# Side-chain changes in a nanobody directed at a cellobiose-specific IIB component

A leucine on one helix, flanked by a lysine, an asparagine and two aspartates, marked the centre of the site. The target was the cellobiose-specific IIB component of a PTS system from the Terrabacteria group. All structures and binding effects described here were computed, and none was measured.

Target sequence: MKLLLACAAGMSTSILVKKINDAALDEGIEIAVQAVPVTEALEIGNAWDVVLLGPQVAFKLKQFQETLNVPVAVIPSMDYARGDGEAVLEFAHEMYNDSK

Starting nanobody: DVQLVESGGGSVQAGGSLRLSCAASGRTIRIDAAAWFRQAPGKEREFVVAIFLSEGRTSYADSVKGRFTISVDNAKDTVYLQMNSLKPEDTAVYYCAAVILNLDTQIFYLYWGLGTQVTVSS

Here is the predicted structure of the unmutated complex.
């Protein structure tokens, strides 16, 4: 699964990416995770399997869903704030499986 | 780009030992977590062991506890699996996976190796 995060750059985004990768390793899930600015995510999102928006850019959700051909959702604000990589991975994986 | 290359697989009689190596190709990297998975023909890939260095946590599948040991040597950018008291049921392709920090960008990536065959004959 190729997971794209559209978030603001920074320490909390890097920690979330690490925690998602750790959860995937624990579960034996092959994943590629990348976090990029929201404008870049809109440009490249169709090359990914799932696109997740950070809560701070949630207002872009409809634009992304109308523009991209892949599942798009907003990361629940509590999961984002806690850096809950397992919850975010589970959320993304359910979207991926439902899109098949 | 980083690649994981497994080596040390082969054939051994039951009760024997093997040591698998998983070398990360790259400069300015740090292995932060690693795991081994295995897949026997006609079966799903199964978890063997994982180590999370920043947490100080190691988890083994029940079927390998006391027989297998994972280690990481960041001086050599290599993950090891010491396999002792091998059984025919351990026959599989063994895959290395690692969460690796790029020290220049501070980004963590998950990589998977291509696998190495382990065959345990009775």
């Amino acid at each position: 699964m190729k997971l794209l995060l559209a978030c603001a750059a920074g320490m909390s985004t890097s920690i979330l990416v690490k925690k998602i990768n750790d959860a995937a390793l624990d579960e034996g899930i092959e994943i590629a995770v990348q976090a990029v600015p929201v404008t870049e995510a809109l440009e490249i999102g169709n090359a990914w399997d799932v696109v997740l928006l950070g809560p701070q850019v949630a207002f872009k959700l409809k634009q992304f869903q109308e523009t991209l051909n892949v599942p798009v959702a907003v990361i629940p604000s509590m999961d984002y704030a806690r850096g809950d990589g397992e919850a975010v991975l589970e959320f993304a994986h359910e979207m991926y499986n439902d899109s098949k | 780009d980083v690649q994981l290359v497994e080596s040390g697989g082969g054939s051994v009689q039951a009760g024997g030992s093997l040591r698998l190596s998983c070398a990360a190709s790259g400069r300015t990297i740090r292995i932060d977590a690693a795991a081994w998975f295995r897949q026997a023909p006609g079966k799903e890939r199964e978890f063997v062991v994982a180590i999370f260095l920043s947490e100080g946590r190691t988890s083994y599948a029940d079927s390998v506890k006391g027989r297998f040991t994972i280690s990481v040597d960041n001086a050599k950018d290599t993950v090891y699996l010491q396999m002792n008291s091998l059984k025919p049921e351990d026959t599989a392709v063994y895959y290395c996976a690692a969460v690796i920090l790029n020290l220049d960008t501070q980004i963590f990536y998950l990589y998977w190796g291509l696998g190495t065959q382990v065959t345990v004959s009775s």

Residues are numbered sequentially along each chain, without an antibody scheme. In the starting model, binder A35, F52, V99 and L110 surrounded that leucine, target L25. Binder D32, R57 and R45 formed salt bridges with target K18, D26 and E30, respectively. Each candidate was made from, and compared with, the best design up to that point, called the baseline.

## F108L

Binder F108, in CDR3, lay against target K18 and made a backbone hydrogen bond to N21. For the F108L variant, binding was expected to be far weaker than the baseline's. No reliable binding mode emerged. Leucine may lack the flat surface that a ring offers to the lysine's hydrocarbon stem.

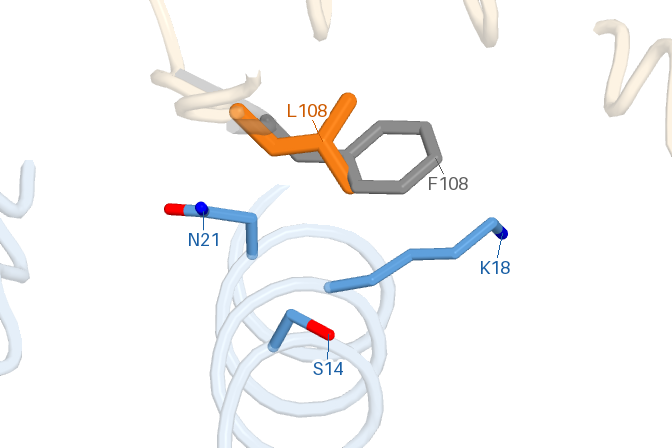
F108L beside target S14, K18 and N21, with the old side chain in gray, the new one in orange and target residues in blue. Each close-up shows one of several predicted models, with close polar atoms joined by dashes; only those that persist from model to model count as bonds in the text.

## A98L

Binder A98, in CDR3, only grazed target L25. Given A98L, the model expected greatly diminished binding and could not place the nanobody with confidence. So slight a contact did not explain the loss, although a larger side chain might disturb the base of the loop.

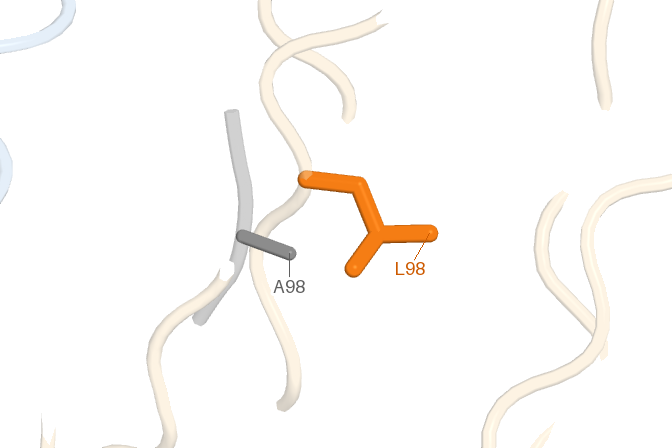
A98L, with no target residue near enough to be drawn.

## F108Y

This change added a hydroxyl to the binder ring that rested on target K18. The F108Y form was predicted to perform better than the baseline and was carried forward. Y108 kept both the K18 packing and the backbone hydrogen bond to N21. Retaining the ring probably preserved the fit, but no new contact accounted for the gain.

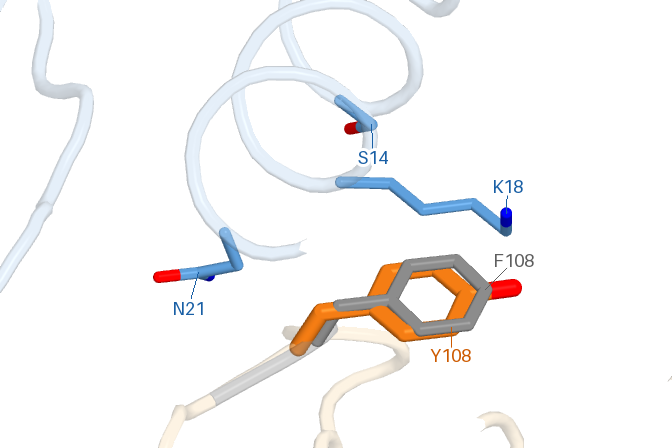
F108Y beside target S14, K18 and N21.

## A97V/Y108K/L110I

In CDR3, binder A97 brushed target L25, Y108 engaged K18 and N21, and L110 sat against N21, A24 and L25. For this variant, predicted binding was much weaker than the baseline's, with no dependable pose. A lysine beside target K18 could be repelled, though no single change could be blamed.

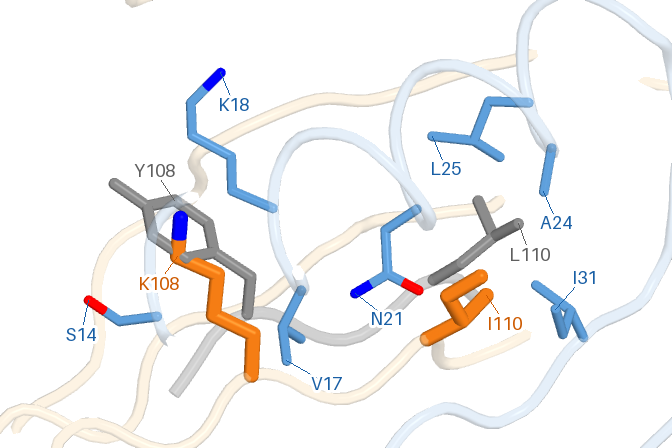
L110I and Y108K among target residues including K18, N21, A24 and L25.

## E55A/Y108R/Y109R

Binder E55, in CDR2, lay near the like-charged target D22, while Y108 covered K18 and Y109 scarcely reached N21. Given these changes, the model expected sharply diminished binding and found no convincing arrangement. Any relief of repulsion at position 55 was apparently outweighed, perhaps by losing the ring at 108 and adding positive charge near K18.

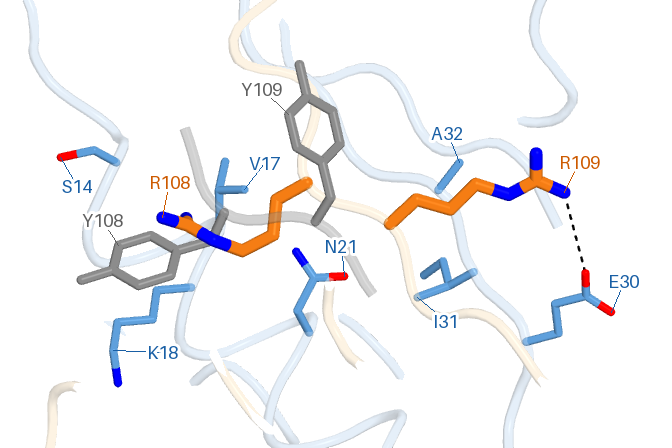
Y108R and Y109R among target residues including V17, K18, N21 and E30.

## Y108D

Aspartate replaced the binder tyrosine that lay along target K18. The Y108D form was predicted to perform far worse than the baseline. D108 still contacted K18 and kept the backbone bond to N21, but binder D32 lost its salt bridge to K18 and its proximity to D22. The new carboxylate may have competed for the lysine while offering less surface than a ring.

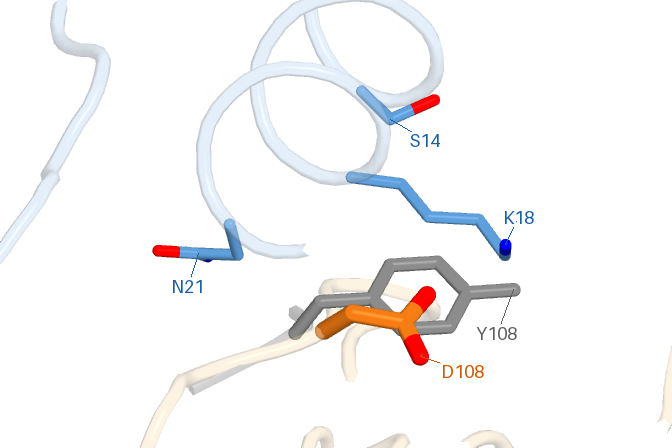
Y108D beside target S14, K18 and N21.

## A34P/E55P/A98V

Binder A34, in CDR1, and A98 each made marginal contact with target L25, and E55 sat near D22. For this variant, binding was expected to be far weaker than the baseline's, and the pose was uncertain. Two prolines could have distorted the backbone, and valine could have crowded position 98, but these effects were not separated.

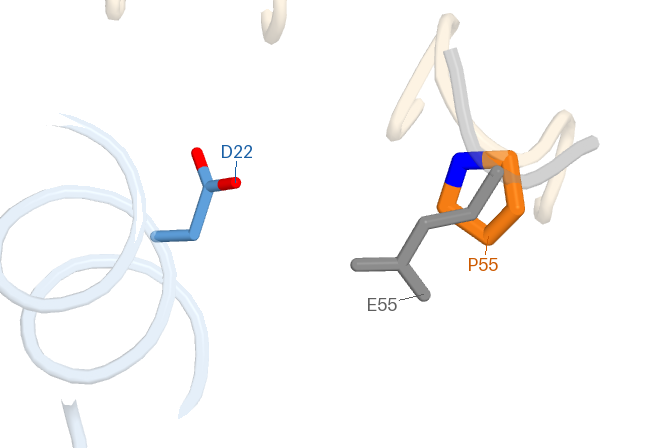
E55P beside target D22.

## S54V

Binder S54, in CDR2, hydrogen-bonded to target K18. Given S54V, the model expected essentially unaltered binding, and the baseline was retained. V54 rested against K18, which exchanged its salt bridge with binder D32 for one with E55, while D32 no longer lay near target D22. These gains and losses plausibly cancelled.

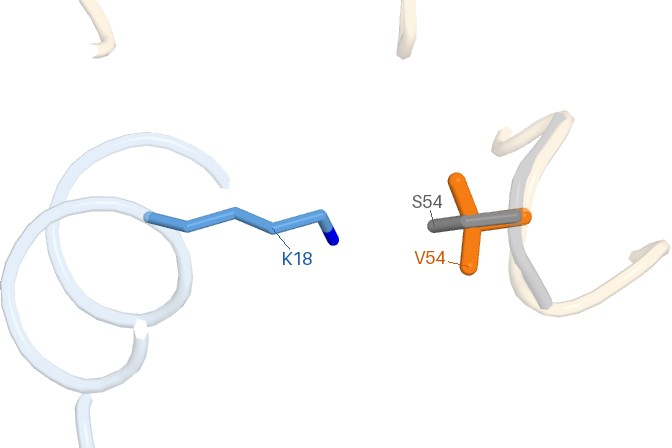
S54V beside target K18.

## A33Y/F52H/A97G

Binder A33, in CDR1, lightly touched target D22 and L25. F52, in CDR2, lay across D22, L25 and D26, and A97 grazed L25. This form was predicted to outperform the baseline, and all three changes were carried forward.

Y33 covered D22, L25 and D26 and hydrogen-bonded to D26, H52 hydrogen-bonded to D22, and G97 remained marginal. In the framework, binder F37 gained contact with target E27, and W112 reached L25 and bonded to the I29 backbone. Binder S54 lost its bond to K18. Hydrogen-bond donors may have suited the acidic patch, and glycine may have let the framework settle closer, but this candidate isolated neither effect.

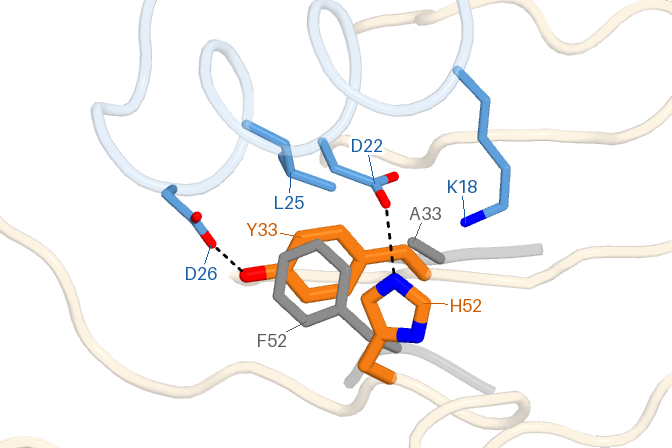
F52H and A33Y beside target K18, D22, L25 and D26.

## A34W

Binder A34 had only a glancing contact with target L25. For the A34W variant, predicted binding was weaker than the baseline's. W34 made no lasting contact with the target. Binder F37 gained contact with L25, but D32 drew away from K18 and D22, losing its salt bridge, and H52 lost its bond to D22. The bulky ring probably displaced its neighbours.

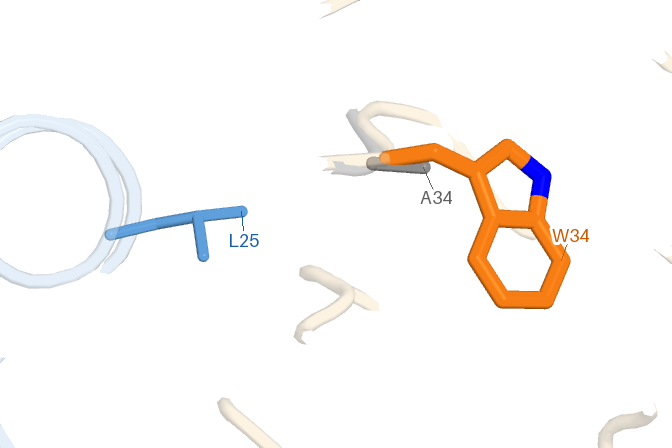
A34W beside target L25.

## L110M

Binder L110 nestled among target N21, A24 and L25. Given L110M, the model expected greatly diminished binding. Methionine kept those contacts and extended to E30 and I31, but binder W112 lost both its packing against target I29 and its hydrogen bond to that backbone. The longer chain seemed to gain its reach at the expense of a more valuable interaction.

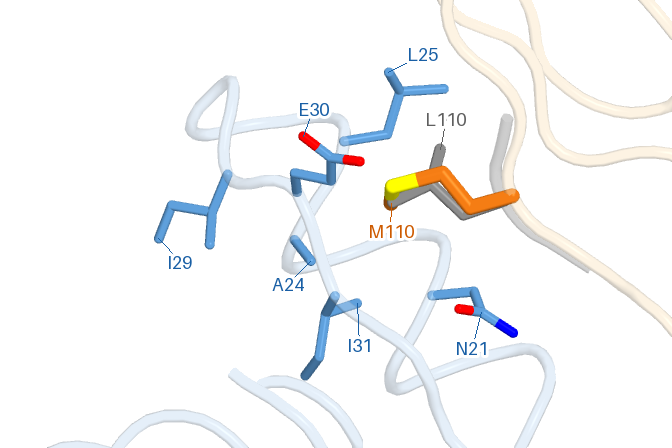
L110M beside target N21, A24, L25, I29, E30 and I31.

## Y33E/H52N/V99Y

Binder Y33 spanned target D22, L25 and D26, H52 bonded to D22, and V99, in CDR3, pressed against N21 and L25. This form was predicted to perform far worse than the baseline, with no trustworthy pose. Glutamate facing two aspartates, or tyrosine crowding the helix, could have been responsible, and the effect of asparagine was unresolved.

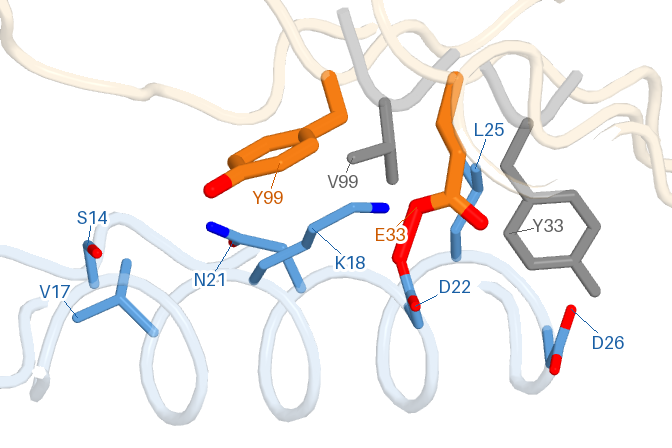
Y33E and V99Y among target residues including N21, D22, L25 and D26.

## G97V

Binder G97 lay just within reach of target L25. For the G97V variant, binding was expected to be much weaker than the baseline's, and no well-defined complex resulted. Since glycine and alanine had both been accommodated, and both valine-bearing candidates had fared badly, this position probably lacked room for a branched side chain.

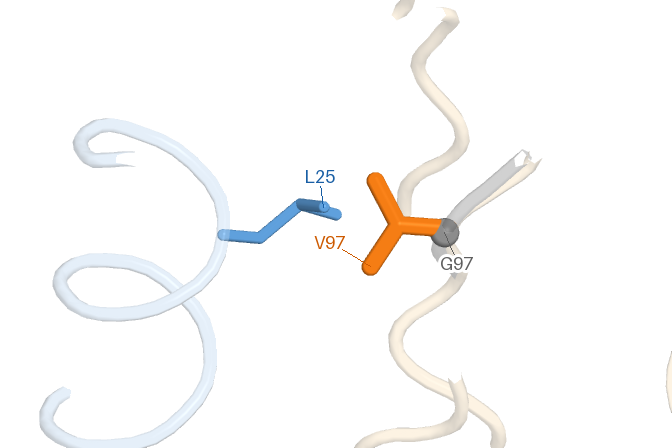
G97V laid onto the earlier design's pose, beside target L25.

## L110F

Phenylalanine replaced the binder leucine that contacted target N21, A24 and L25. Given L110F, the model expected severely diminished binding and could not settle on a pose. Together with L110M, this suggested that the position depended on leucine's size and shape, and that hydrophobicity alone was insufficient.

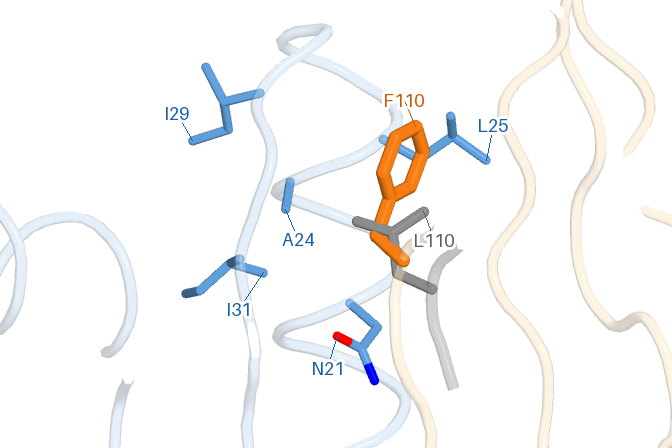
L110F laid onto the earlier design's pose, beside target N21, A24, L25, I29 and I31.

## V99T

This change swapped a methyl for a hydroxyl on binder V99, which abutted target N21 and L25. The V99T form was predicted to perform far worse than the baseline. T99 hydrogen-bonded to D22 but gave up the valine's packing. Because the two side chains are similar in shape, the loss probably reflected a need for nonpolar surface beside L25.

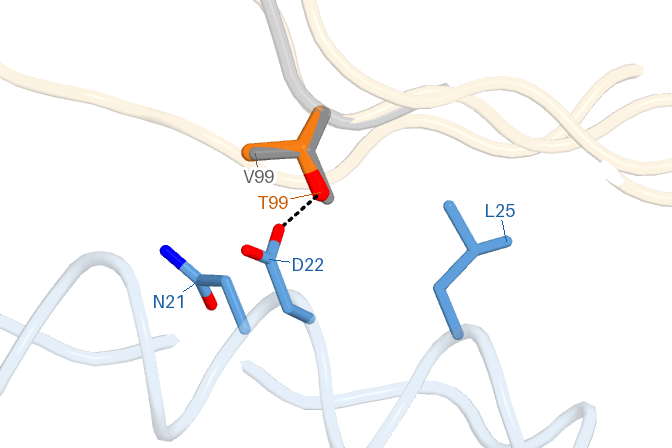
V99T beside target N21, D22 and L25.

## Y33A

Binder Y33, which covered target D22, L25 and D26 and hydrogen-bonded to D26, was returned to alanine. For the Y33A variant, binding was expected to be stronger than the baseline's, and the change was kept. A33 only skimmed D22 and L25. Binder H52 now lay against both aspartates and shifted its hydrogen bond from D22 to D26, so tyrosine may have occupied space that histidine used better. The earlier gain could therefore be traced to F52H/A97G, although their separate contributions remained unknown.

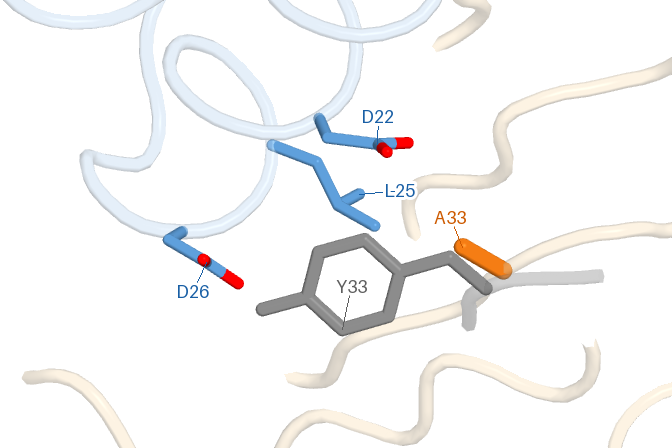
Y33A beside target D22, L25 and D26.

## F52H/A97G/F108Y

The best design overall differed from the start by F52H/A97G/F108Y, and its predicted binding was far stronger, with a confidently modelled interface.

Final nanobody: DVQLVESGGGSVQAGGSLRLSCAASGRTIRIDAAAWFRQAPGKEREFVVAIHLSEGRTSYADSVKGRFTISVDNAKDTVYLQMNSLKPEDTAVYYCGAVILNLDTQIYYLYWGLGTQVTVSS

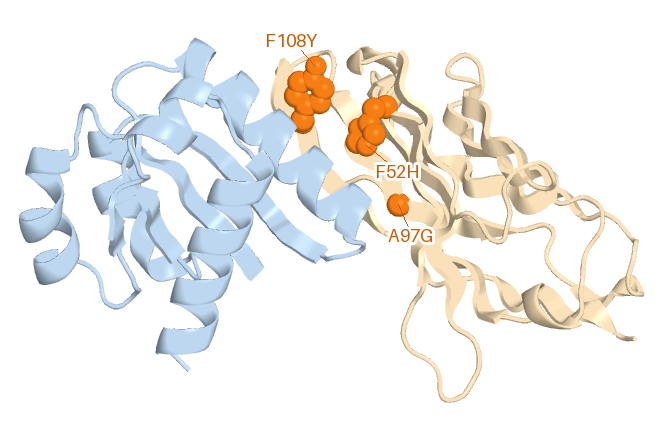
The whole final complex, with the target in pale blue, the binder in pale orange and the side chains that differ from the start as orange spheres.

The predictions favored a closely fitted nonpolar surface around target L25, supplied by binder A35, V99, L110 and W112. Framework residues extended the interface, with F37 against target E27 and G28, and W112 bonded to the I29 backbone. At target K18, they favored an aromatic ring at binder position 108, preferably tyrosine, accompanied by a salt bridge from D32 and a replaceable hydrogen bond from S54. In the best model, the acidic D22/D26 patch was met by binder H52 and R57.

The predictions also favored small residues at binder positions 33, 34, 97 and 98, although these hardly touched the target. They disfavored losing the ring at 108, adding polarity at 99, and putting a longer or bulkier side chain at 110. Extra contacts brought no predicted benefit when they came at the cost of a neighbour's fit.